# Designing a minibinder against a bacterial four-helix bundle protein

The binder covers a surface where the two ends of the target, a bacterial four-helix bundle protein, lie near a loop from the middle of its chain. Along this surface runs the target's C-terminal helix, which presents alanine, threonine, leucine and isoleucine side chains, with charged residues toward either end.

Target sequence: MKNIAAEKSYAFAVKIVQLCRKTSDLHRESVLTRQLLRSGTSIGANVEEAIGGQSRRDFASKIGIAYKEARETHYWLRLLQDSGIIEEETARRYLEDCQELKRILAATLLTINGTRSR

Starting binder, 73 residues: DDDDDEEQEEEDAKTSRIFESVMREFFPGKRAENIINAAARFRKKLPGLPMEDVQFEFFRSEAFTRAFNGLDQ

Computed backbone of the complex, before any changes:
């Protein structure tokens, strides 16, 4: 992969799949795990659509959606950590990766939009 | 047409300042500077393109990836 957002979001999606599989097996928790799986893998799907788009508008729109999914993923990870379903140290690593994605996506959006608050 | 060129240069300067400010806000100092320098080098490959279009191409490029990872030259 050539694009940093695509590279990191795909790697993160693989990690999310692994985490969700392990968590479901160990704790029989499927409802919250399914939510995390959907949002965590959707980040990269939307980044891929952004890169494949031909216009600045389409790019910004898809990156915006990816950012929303990253924020939702961060929420699910915190919830699973604070509820004791995921061990604190494990959750911390995923939260760090998710926050890095959020920063990349947010910086991209703010730059591309030019006049977005601040 | 001279007025259009000056207006575009002013917009490019503004767009560059926003980009640099955002990079420095969101990324550690060395990473931010790597990205900013890589974007400047990338721009030289796209002469005549408005800065906003340069940045659109840069964010999609391997140059952004290399700078982010500290691998650019």
């Amino acid at each position: 992969m050539k694009n940093i957002a695509a590279e990191k979001s795909y790697a993160f999606a693989v990690k999310i799949v692994q985490l969700c599989r392990k968590t479901s097996d160990l704790h029989r928790e499927s409802v919250l795990t399914r939510q995390l799986l959907r949002s965590g893998t959707s980040i990269g799907a939307n980044v891929e659509e952004a890169i494949g788009g031909q216009s600045r508008r389409d790019f910004a729109s898809k990156i915006g959606i990816a950012y929303k999914e990253a924020r939702e993923t961060h929420y699910w990870l915190r919830l699973l950590q604070d509820s004791g379903i995921i061990e604190e140290e494990t959750a911390r690593r995923y939260l760090e990766d998710c926050q890095e994605l959020k920063r990349i996506l947010a910086a991209t959006l703010l730059t591309i939009n030019g006049t977005r608050s601040r | 047409d001279d007025d259009d060129d000056e207006e575009q240069e002013e917009e490019d300067a503004k767009t560059s300042r926003i980009f640099e400010s955002v990079m420095r806000e969101f990324f550690p100092g060395k990473r931010a500077e790597n990205i900013i320098n890589a974007a400047a080098r990338f721009r030289k490959k796209l002469p005549g393109l408005p800065m906003e279009d340069v940045q659109f191409e840069f964010f999609r490029s391997e140059a952004f990836t290399r700078a982010f990872n500290g691998l650019d030259q």

All structures and binding outcomes here are computational predictions, and none has been measured. Each round applies mutations to the parent sequence, meaning the best design so far, and they carry forward only if the variant ranks higher. Mutations always refer to the binder.

## The central loop and the face of the C-terminal helix

Round 1 makes E52D and F59W in binder helix 3, and the variant ranks lower than the parent sequence. Asp52 keeps the backbone hydrogen bond and packing with target Arg56. Trp59 reaches target Ala5 but gives up Thr111 and Ile112, which the phenylalanine touches. The larger ring may fit poorly against the helix, and a new salt bridge from binder Asp53 to target Arg56 does not rescue the pair.

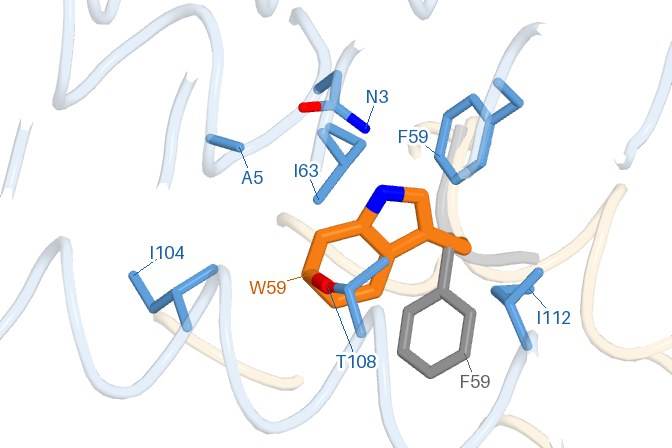
F59W with the old side chain gray, the new one orange and target residues blue, including Asn3, Ala5, Phe59, Thr108 and Ile112. Only one of the repeated predictions is pictured each time, with dashes for its possible hydrogen bonds; the discussion ignores those that don't recur across predictions.

With R31D and F56S, round 2 comes out far behind in the prediction. The variant cannot be placed reliably on the target. In the parent sequence, Arg31 of helix 2 forms a salt bridge with target Glu100, while Phe56 of helix 3 lies against target Ser55, Arg56 and Phe59. Either reversing the charge or removing the ring could be responsible.

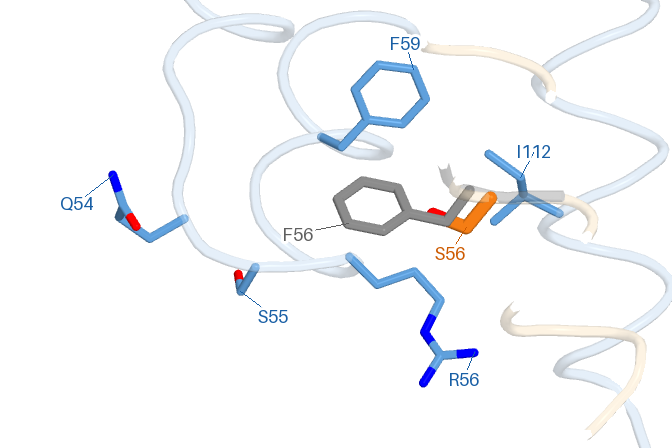
F56S beside target Ser55, Arg56 and Phe59.

Round 3 pairs I18Q in helix 1 with F68D in helix 4 and ranks much lower. Gln18 trades contact with target Gly114 for a hydrogen bond to Thr115. Binder Phe68 covers target Ile4, Lys8, Glu100 and Ile104, whereas aspartate packs against Ile4 alone and brings a negative charge near Glu100. Lost nonpolar contact and repulsion are plausible causes, though I18Q may contribute.

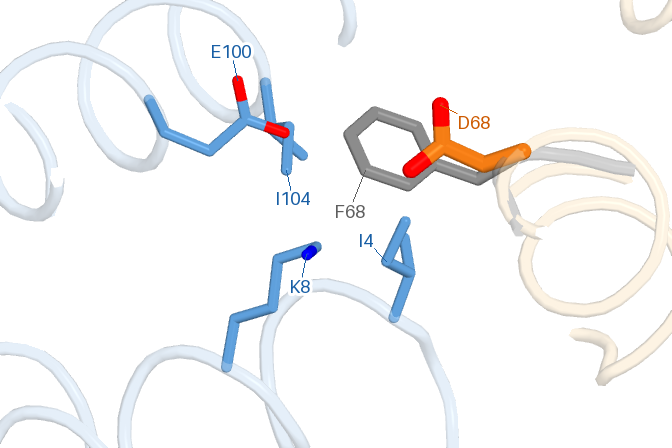
F68D among target Ile4, Lys8, Glu100 and Ile104.

F19Q and E52Y put round 4 behind the parent sequence. The binder adopts a different pose, in which helix 1 position 19 meets target Asn113 instead of Thr111. Tyr52 touches target Arg56 and Arg57 but lacks the backbone hydrogen bond to Arg56. Because the whole binder moves, neither local change can be singled out.

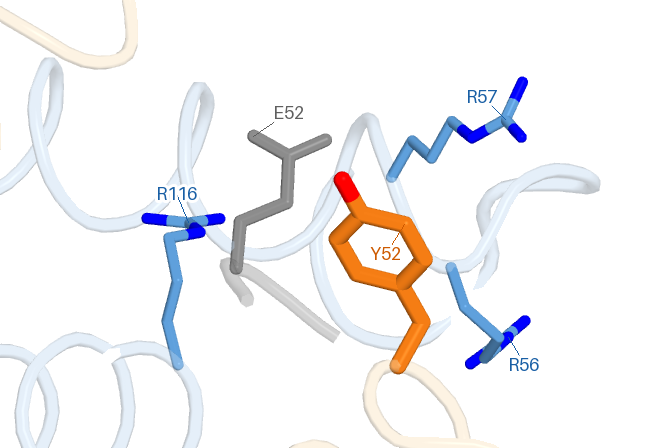
E52Y near target Arg56, Arg57 and Arg116, with the old binder overlaid on the new pose.

In round 5, R31Y and F59T rank far lower. No dependable pose emerges, so only the old contacts offer clues. Tyrosine cannot form the salt bridge to target Glu100, and threonine is probably too short to span target Phe59, Thr108, Thr111 and Ile112 as the binder's phenylalanine does.

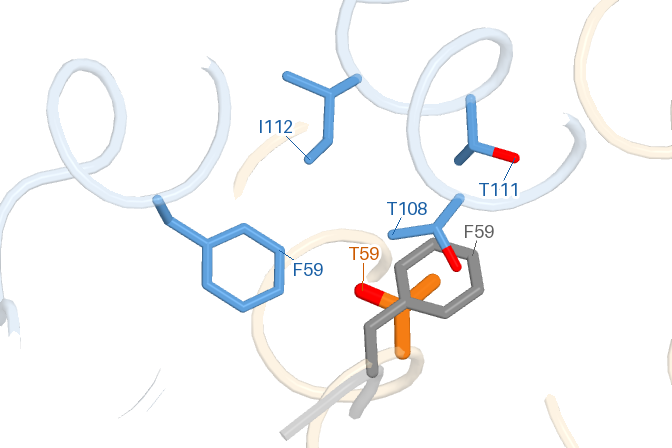
F59T with target Phe59, Thr108, Thr111 and Ile112.

Round 6 tries V22S and F59L, and the result is about level with the parent sequence. Ser22 in helix 1 retains target Leu110 but loses Ala107. Leu59 no longer reaches target Phe59, yet preserves packing with Thr108, Thr111 and Ile112 and the backbone hydrogen bond to Asn3. This suggests that a suitably sized hydrophobic group can serve here without being aromatic.

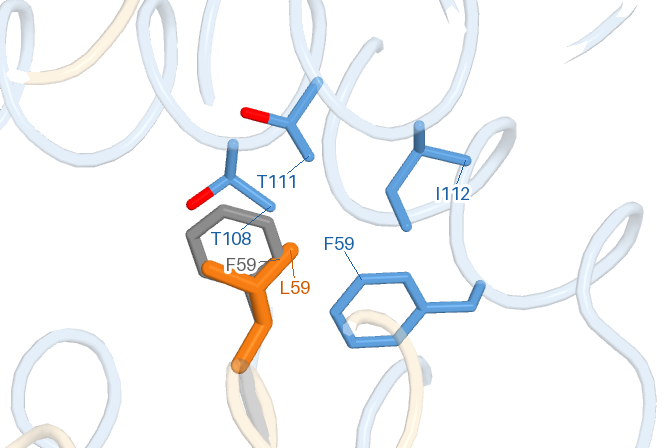
F59L against target Phe59, Thr108, Thr111 and Ile112.

## The N-terminus and the alanine patch

D53E and T65Q, in round 7, leave the ranking essentially unchanged. Either acid at binder position 53 only grazes target Arg56. In helix 4, Thr65 hydrogen-bonds to the backbone of target Lys2 and Ile4. The longer glutamine gives up those bonds but stays against the N-terminus and bonds to target Glu7, perhaps an even exchange.

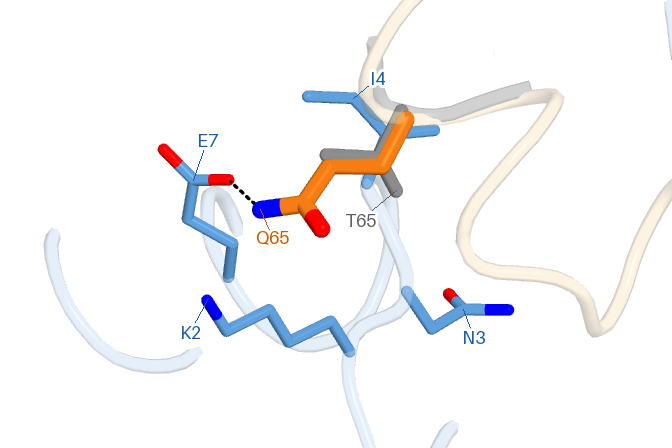
T65Q beside target Lys2, Asn3, Ile4 and Glu7.

Round 8 introduces F26H and R60Q and comes out behind. Phe26 in binder helix 1 lies across target Arg103, Ala106, Ala107 and Leu110, where the small alanines leave room for a ring. The smaller, more polar histidine retains only Ala107, a likely cost. Gln60 still touches target Phe59 as the arginine does, although the binder's own Phe59 loses that contact.

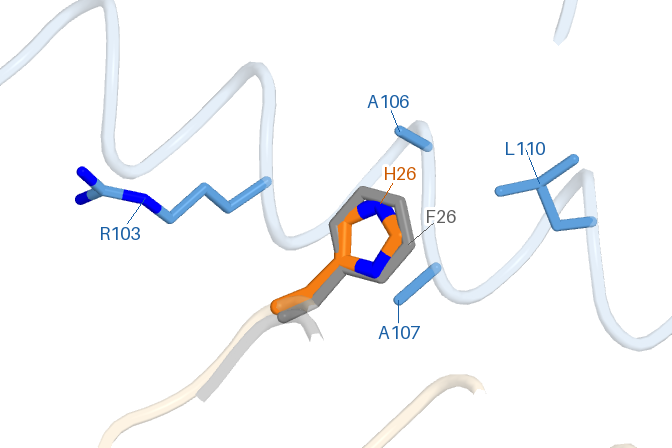
F26H over target Arg103, Ala106, Ala107 and Leu110.

The round 9 variant, F26L with E62P, falls far behind. Leu26 covers the target's Ala106 and Ala107 but misses Arg103 and Leu110, again suggesting that this patch suits a broad ring. Glu62 has no lasting target contact, and Pro62 merely brushes target Lys2. Proline could also affect the backbone of helix 4, which this pair cannot test separately.

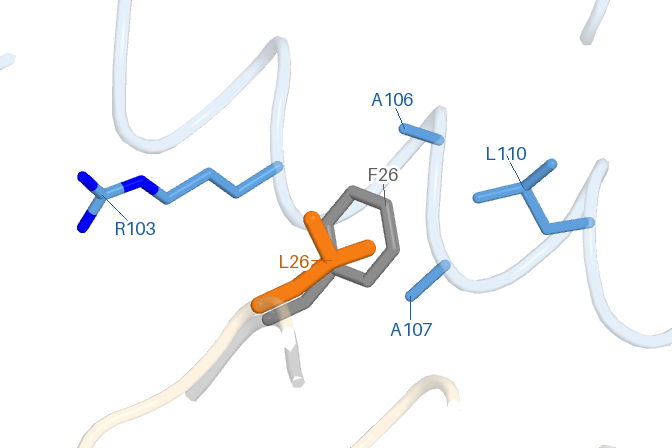
F26L with target Arg103, Ala106, Ala107 and Leu110.

Round 10 changes helix 4 with T65E and F68K, and ranks far lower. The prediction settles on no trustworthy arrangement. Glutamate lacks the hydroxyl that threonine offers to the target's N-terminal backbone, and lysine puts a charge where a ring covers target Ile4 and Ile104. Together they probably undermine this end of the interface.

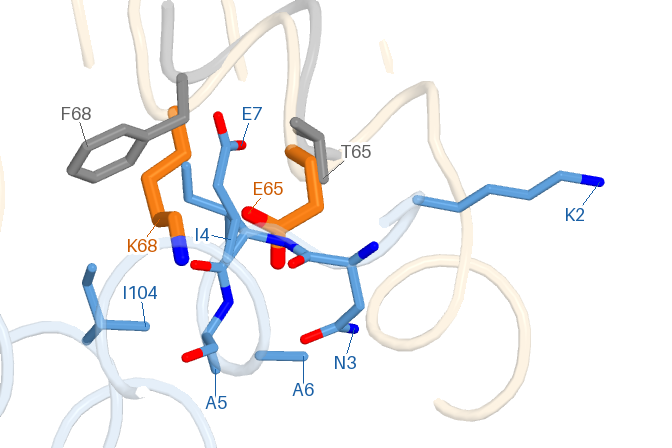
F68K and T65E near target Lys2, Ile4, Glu7 and Ile104, with the variant overlaid on the earlier design's pose.

## Contacts along the C-terminal helix and beside the central loop

For R31Y with F56L, round 11 gives a much lower ranking. Tyr31 makes no consistent contact in place of the salt bridge to target Glu100. Leu56 keeps target Arg56 and Phe59 but loses Ser55, and binder Phe64 parts from target Ile104. Leucine may cover the loop less well than a flat ring, but its effect is entangled with that of R31Y.

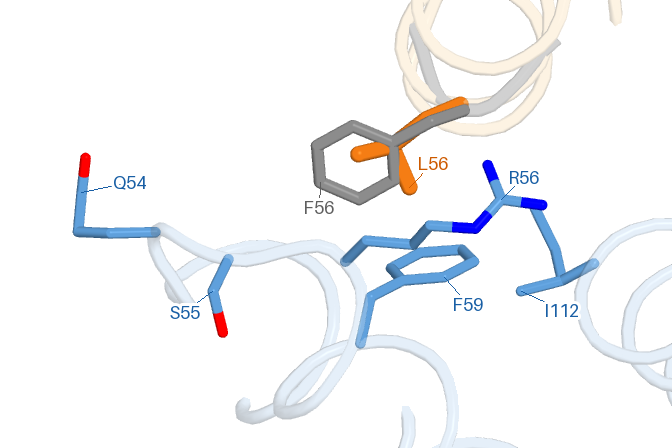
F56L beside target Ser55, Arg56 and Phe59.

Round 12 makes T15N and F26Y in helix 1 and comes out ahead in the prediction. Asn15 rests against target Thr115, where the threonine has no stable contact. Tyr26 preserves the ring's coverage of target Arg103, Ala106, Ala107 and Leu110, unlike histidine or leucine. The gain could come from either position, and both mutations enter the parent sequence.

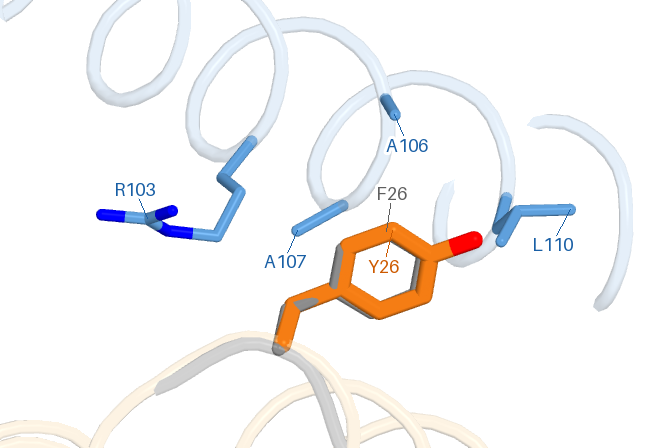
F26Y over target Arg103, Ala106, Ala107 and Leu110.

M23R and F56W leave round 13 far behind this new parent sequence. In helix 1, Arg23 loses methionine's contact with target Ala107 and only skims Leu110. Trp56 reaches target Ile51 and bonds to the backbone of Ala50, but the pose shifts. Binder Asn15, Phe19 and Val22 leave target Thr115, Thr111 and Ala107, respectively. Extra bulk at the loop, or a charge on the nonpolar helix face, may displace the binder.

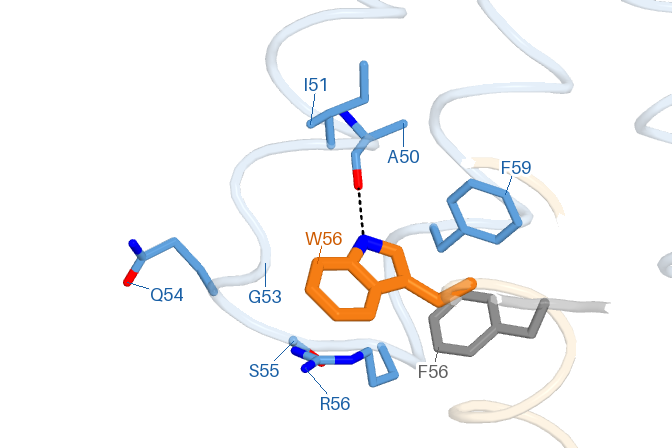
F56W among target Ala50, Ile51, Arg56 and Phe59.

Round 14 combines the reversion N15T with V22I and ranks about the same. Threonine now touches target Thr115 as asparagine does, and the larger Ile22 adds target Thr111 to valine's Ala107 and Leu110. Asn15 therefore seems dispensable, at least alongside Ile22. The parent sequence keeps Asn15 and Val22.

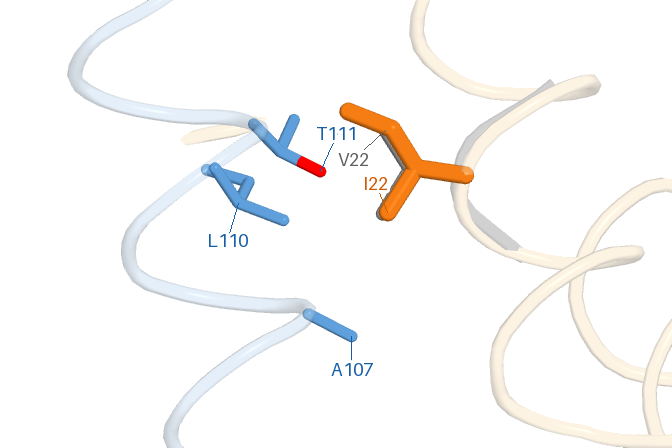
V22I against target Ala107, Leu110 and Thr111.

## The chain ends and neighboring surfaces

In round 15, E11Q and T65N make no clear difference to the ranking. Gln11 in helix 1 picks up a contact with target Arg118 that glutamate lacks. Asn65 keeps the hydrogen bond to the backbone of target Lys2 and swaps the one to Ile4 for one to Glu7. As in round 7, a neutral hydrogen-bond donor appears able to stand in for threonine.

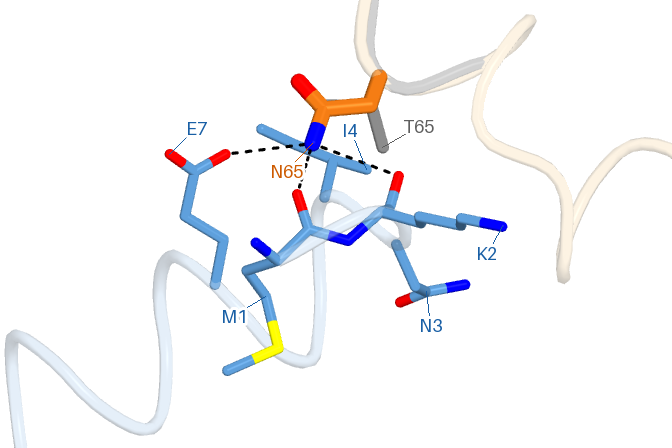
T65N beside target Lys2, Asn3, Ile4 and Glu7.

Round 16, with F56Y and F68Y, ranks higher. Both rings keep their packing partners and add a hydrogen bond, Tyr56 to the backbone of target Ser55 and Tyr68 to target Glu100. Binder Arg31 meanwhile loses its salt bridge to Glu100. Tyrosine plausibly suits these sites because each has a polar partner at the ring's edge, though the two contributions are not separated. Both mutations carry forward.

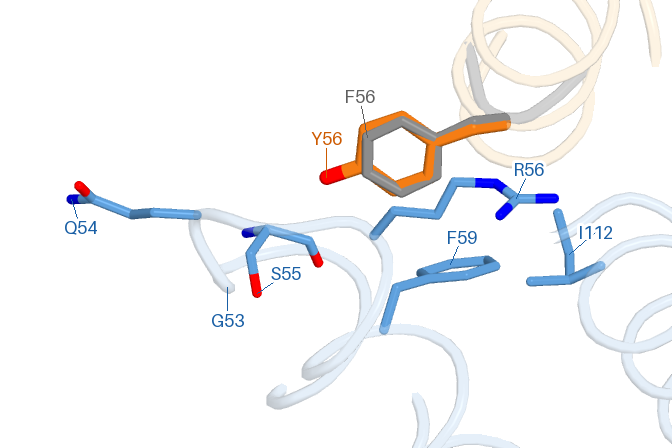
F56Y with target Gln54, Ser55, Arg56 and Phe59.

E52A and Q55I, both in helix 3, bring round 17 out ahead. Ala52 keeps the backbone hydrogen bond to target Arg56, while its packing moves from Arg56 and Thr115 to Arg116 and Ser117. Ile55 replaces glutamine's hydrogen bond to target Thr115 with packing. Binder Asn15 and Asp53 gain hydrogen bonds to the target's Arg116 backbone and Ser117, respectively, although binder Met23 loses target Ala107. The pair may let the target's tail settle closer, and both mutations join the parent sequence.

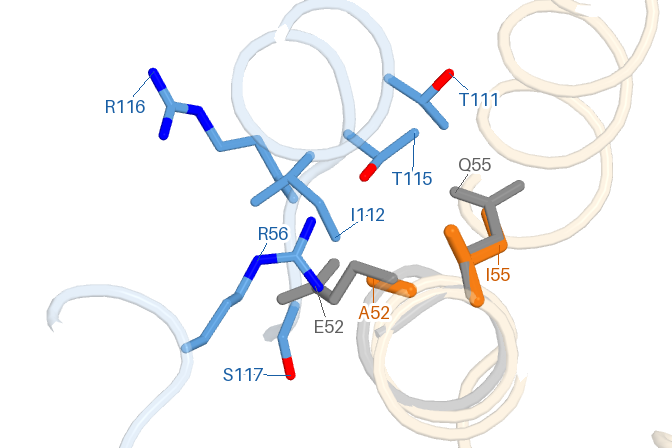
E52A and Q55I near target Arg56, Thr115, Arg116 and Ser117.

Round 18 tests V22Y and R31N and roughly ties with the parent sequence. Tyr22 stays on target Leu110 and exchanges Ala107 for Thr111. Arg31 by now hardly reaches target Glu100, which may explain why an asparagine with no persistent contact is tolerated.

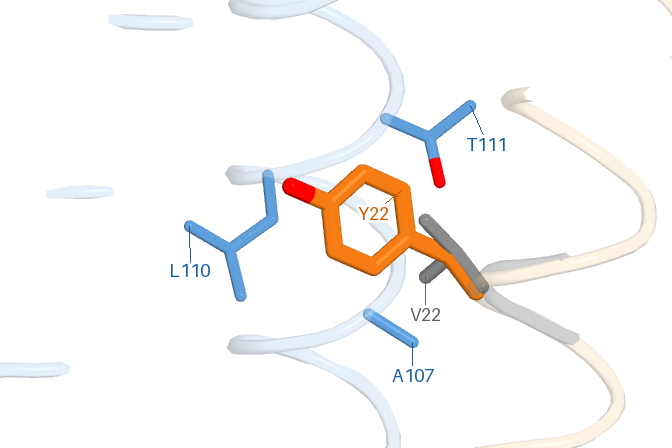
V22Y against target Ala107, Leu110 and Thr111.

With E11R and E62P, round 19 comes out neither clearly ahead nor behind. Glu11 only brushes the target's tail, whereas Arg11 bonds to the backbone of Ser117 and lies against Arg118, where like charges may offset the gain. Pro62 trades packing against target Met1 for glancing contacts with Met1 and Lys2. Its tolerance here hints that F26L is the larger problem in round 9, though the parent sequences differ.

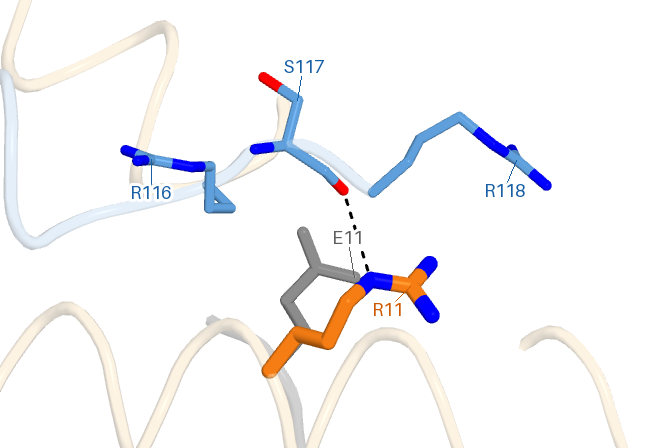
E11R beside target Arg116, Ser117 and Arg118.

## The whole interface

The best design is the round 17 variant, which carries T15N, F26Y, E52A, Q55I, F56Y and F68Y and comes out far ahead of the starting binder in the prediction.

Final sequence: DDDDDEEQEEEDAKNSRIFESVMREYFPGKRAENIINAAARFRKKLPGLPMADVIYEFFRSEAFTRAYNGLDQ

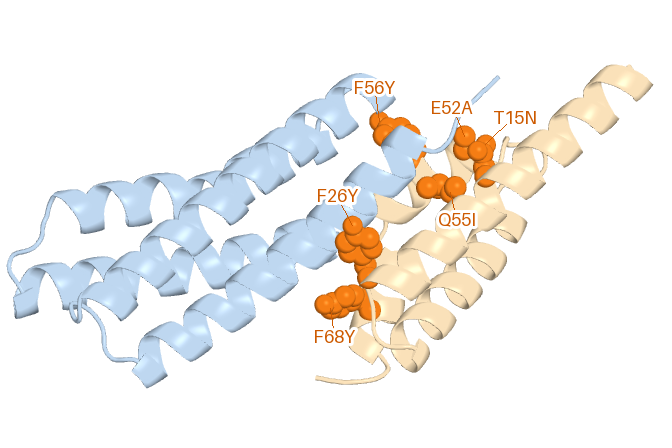
The final complex, with the target pale blue, the binder pale orange and side chains that differ from the start as orange spheres.

The predictions favor an interface carried by rings at binder positions 26, 56, 59 and 68. Phenylalanine or tyrosine suits position 26 over the target's alanine patch. Tyrosines at 56 and 68 combine packing with hydrogen bonds to target Ser55 and Glu100. Position 59 takes phenylalanine or leucine against target Thr108, Thr111 and Ile112, while binder Ile18, Phe19 and Phe27 extend the nonpolar cover along that helix.

At the edges, the predictions favor a neutral hydrogen-bond donor at binder position 65, facing the target's N-terminus, and Ala52 together with Ile55 beside its C-terminal tail. Binder positions 11 and 22 accept varied side chains.

The changes to avoid are inferred from paired mutations, so each remains tentative. Variants rank lower with tryptophan at 56 or 59, smaller side chains at 26 or 56, threonine at 59, or a charge at 23 or 68. Overall, the predictions favor keeping the existing ring contacts and adding polar groups where the target has a partner within reach.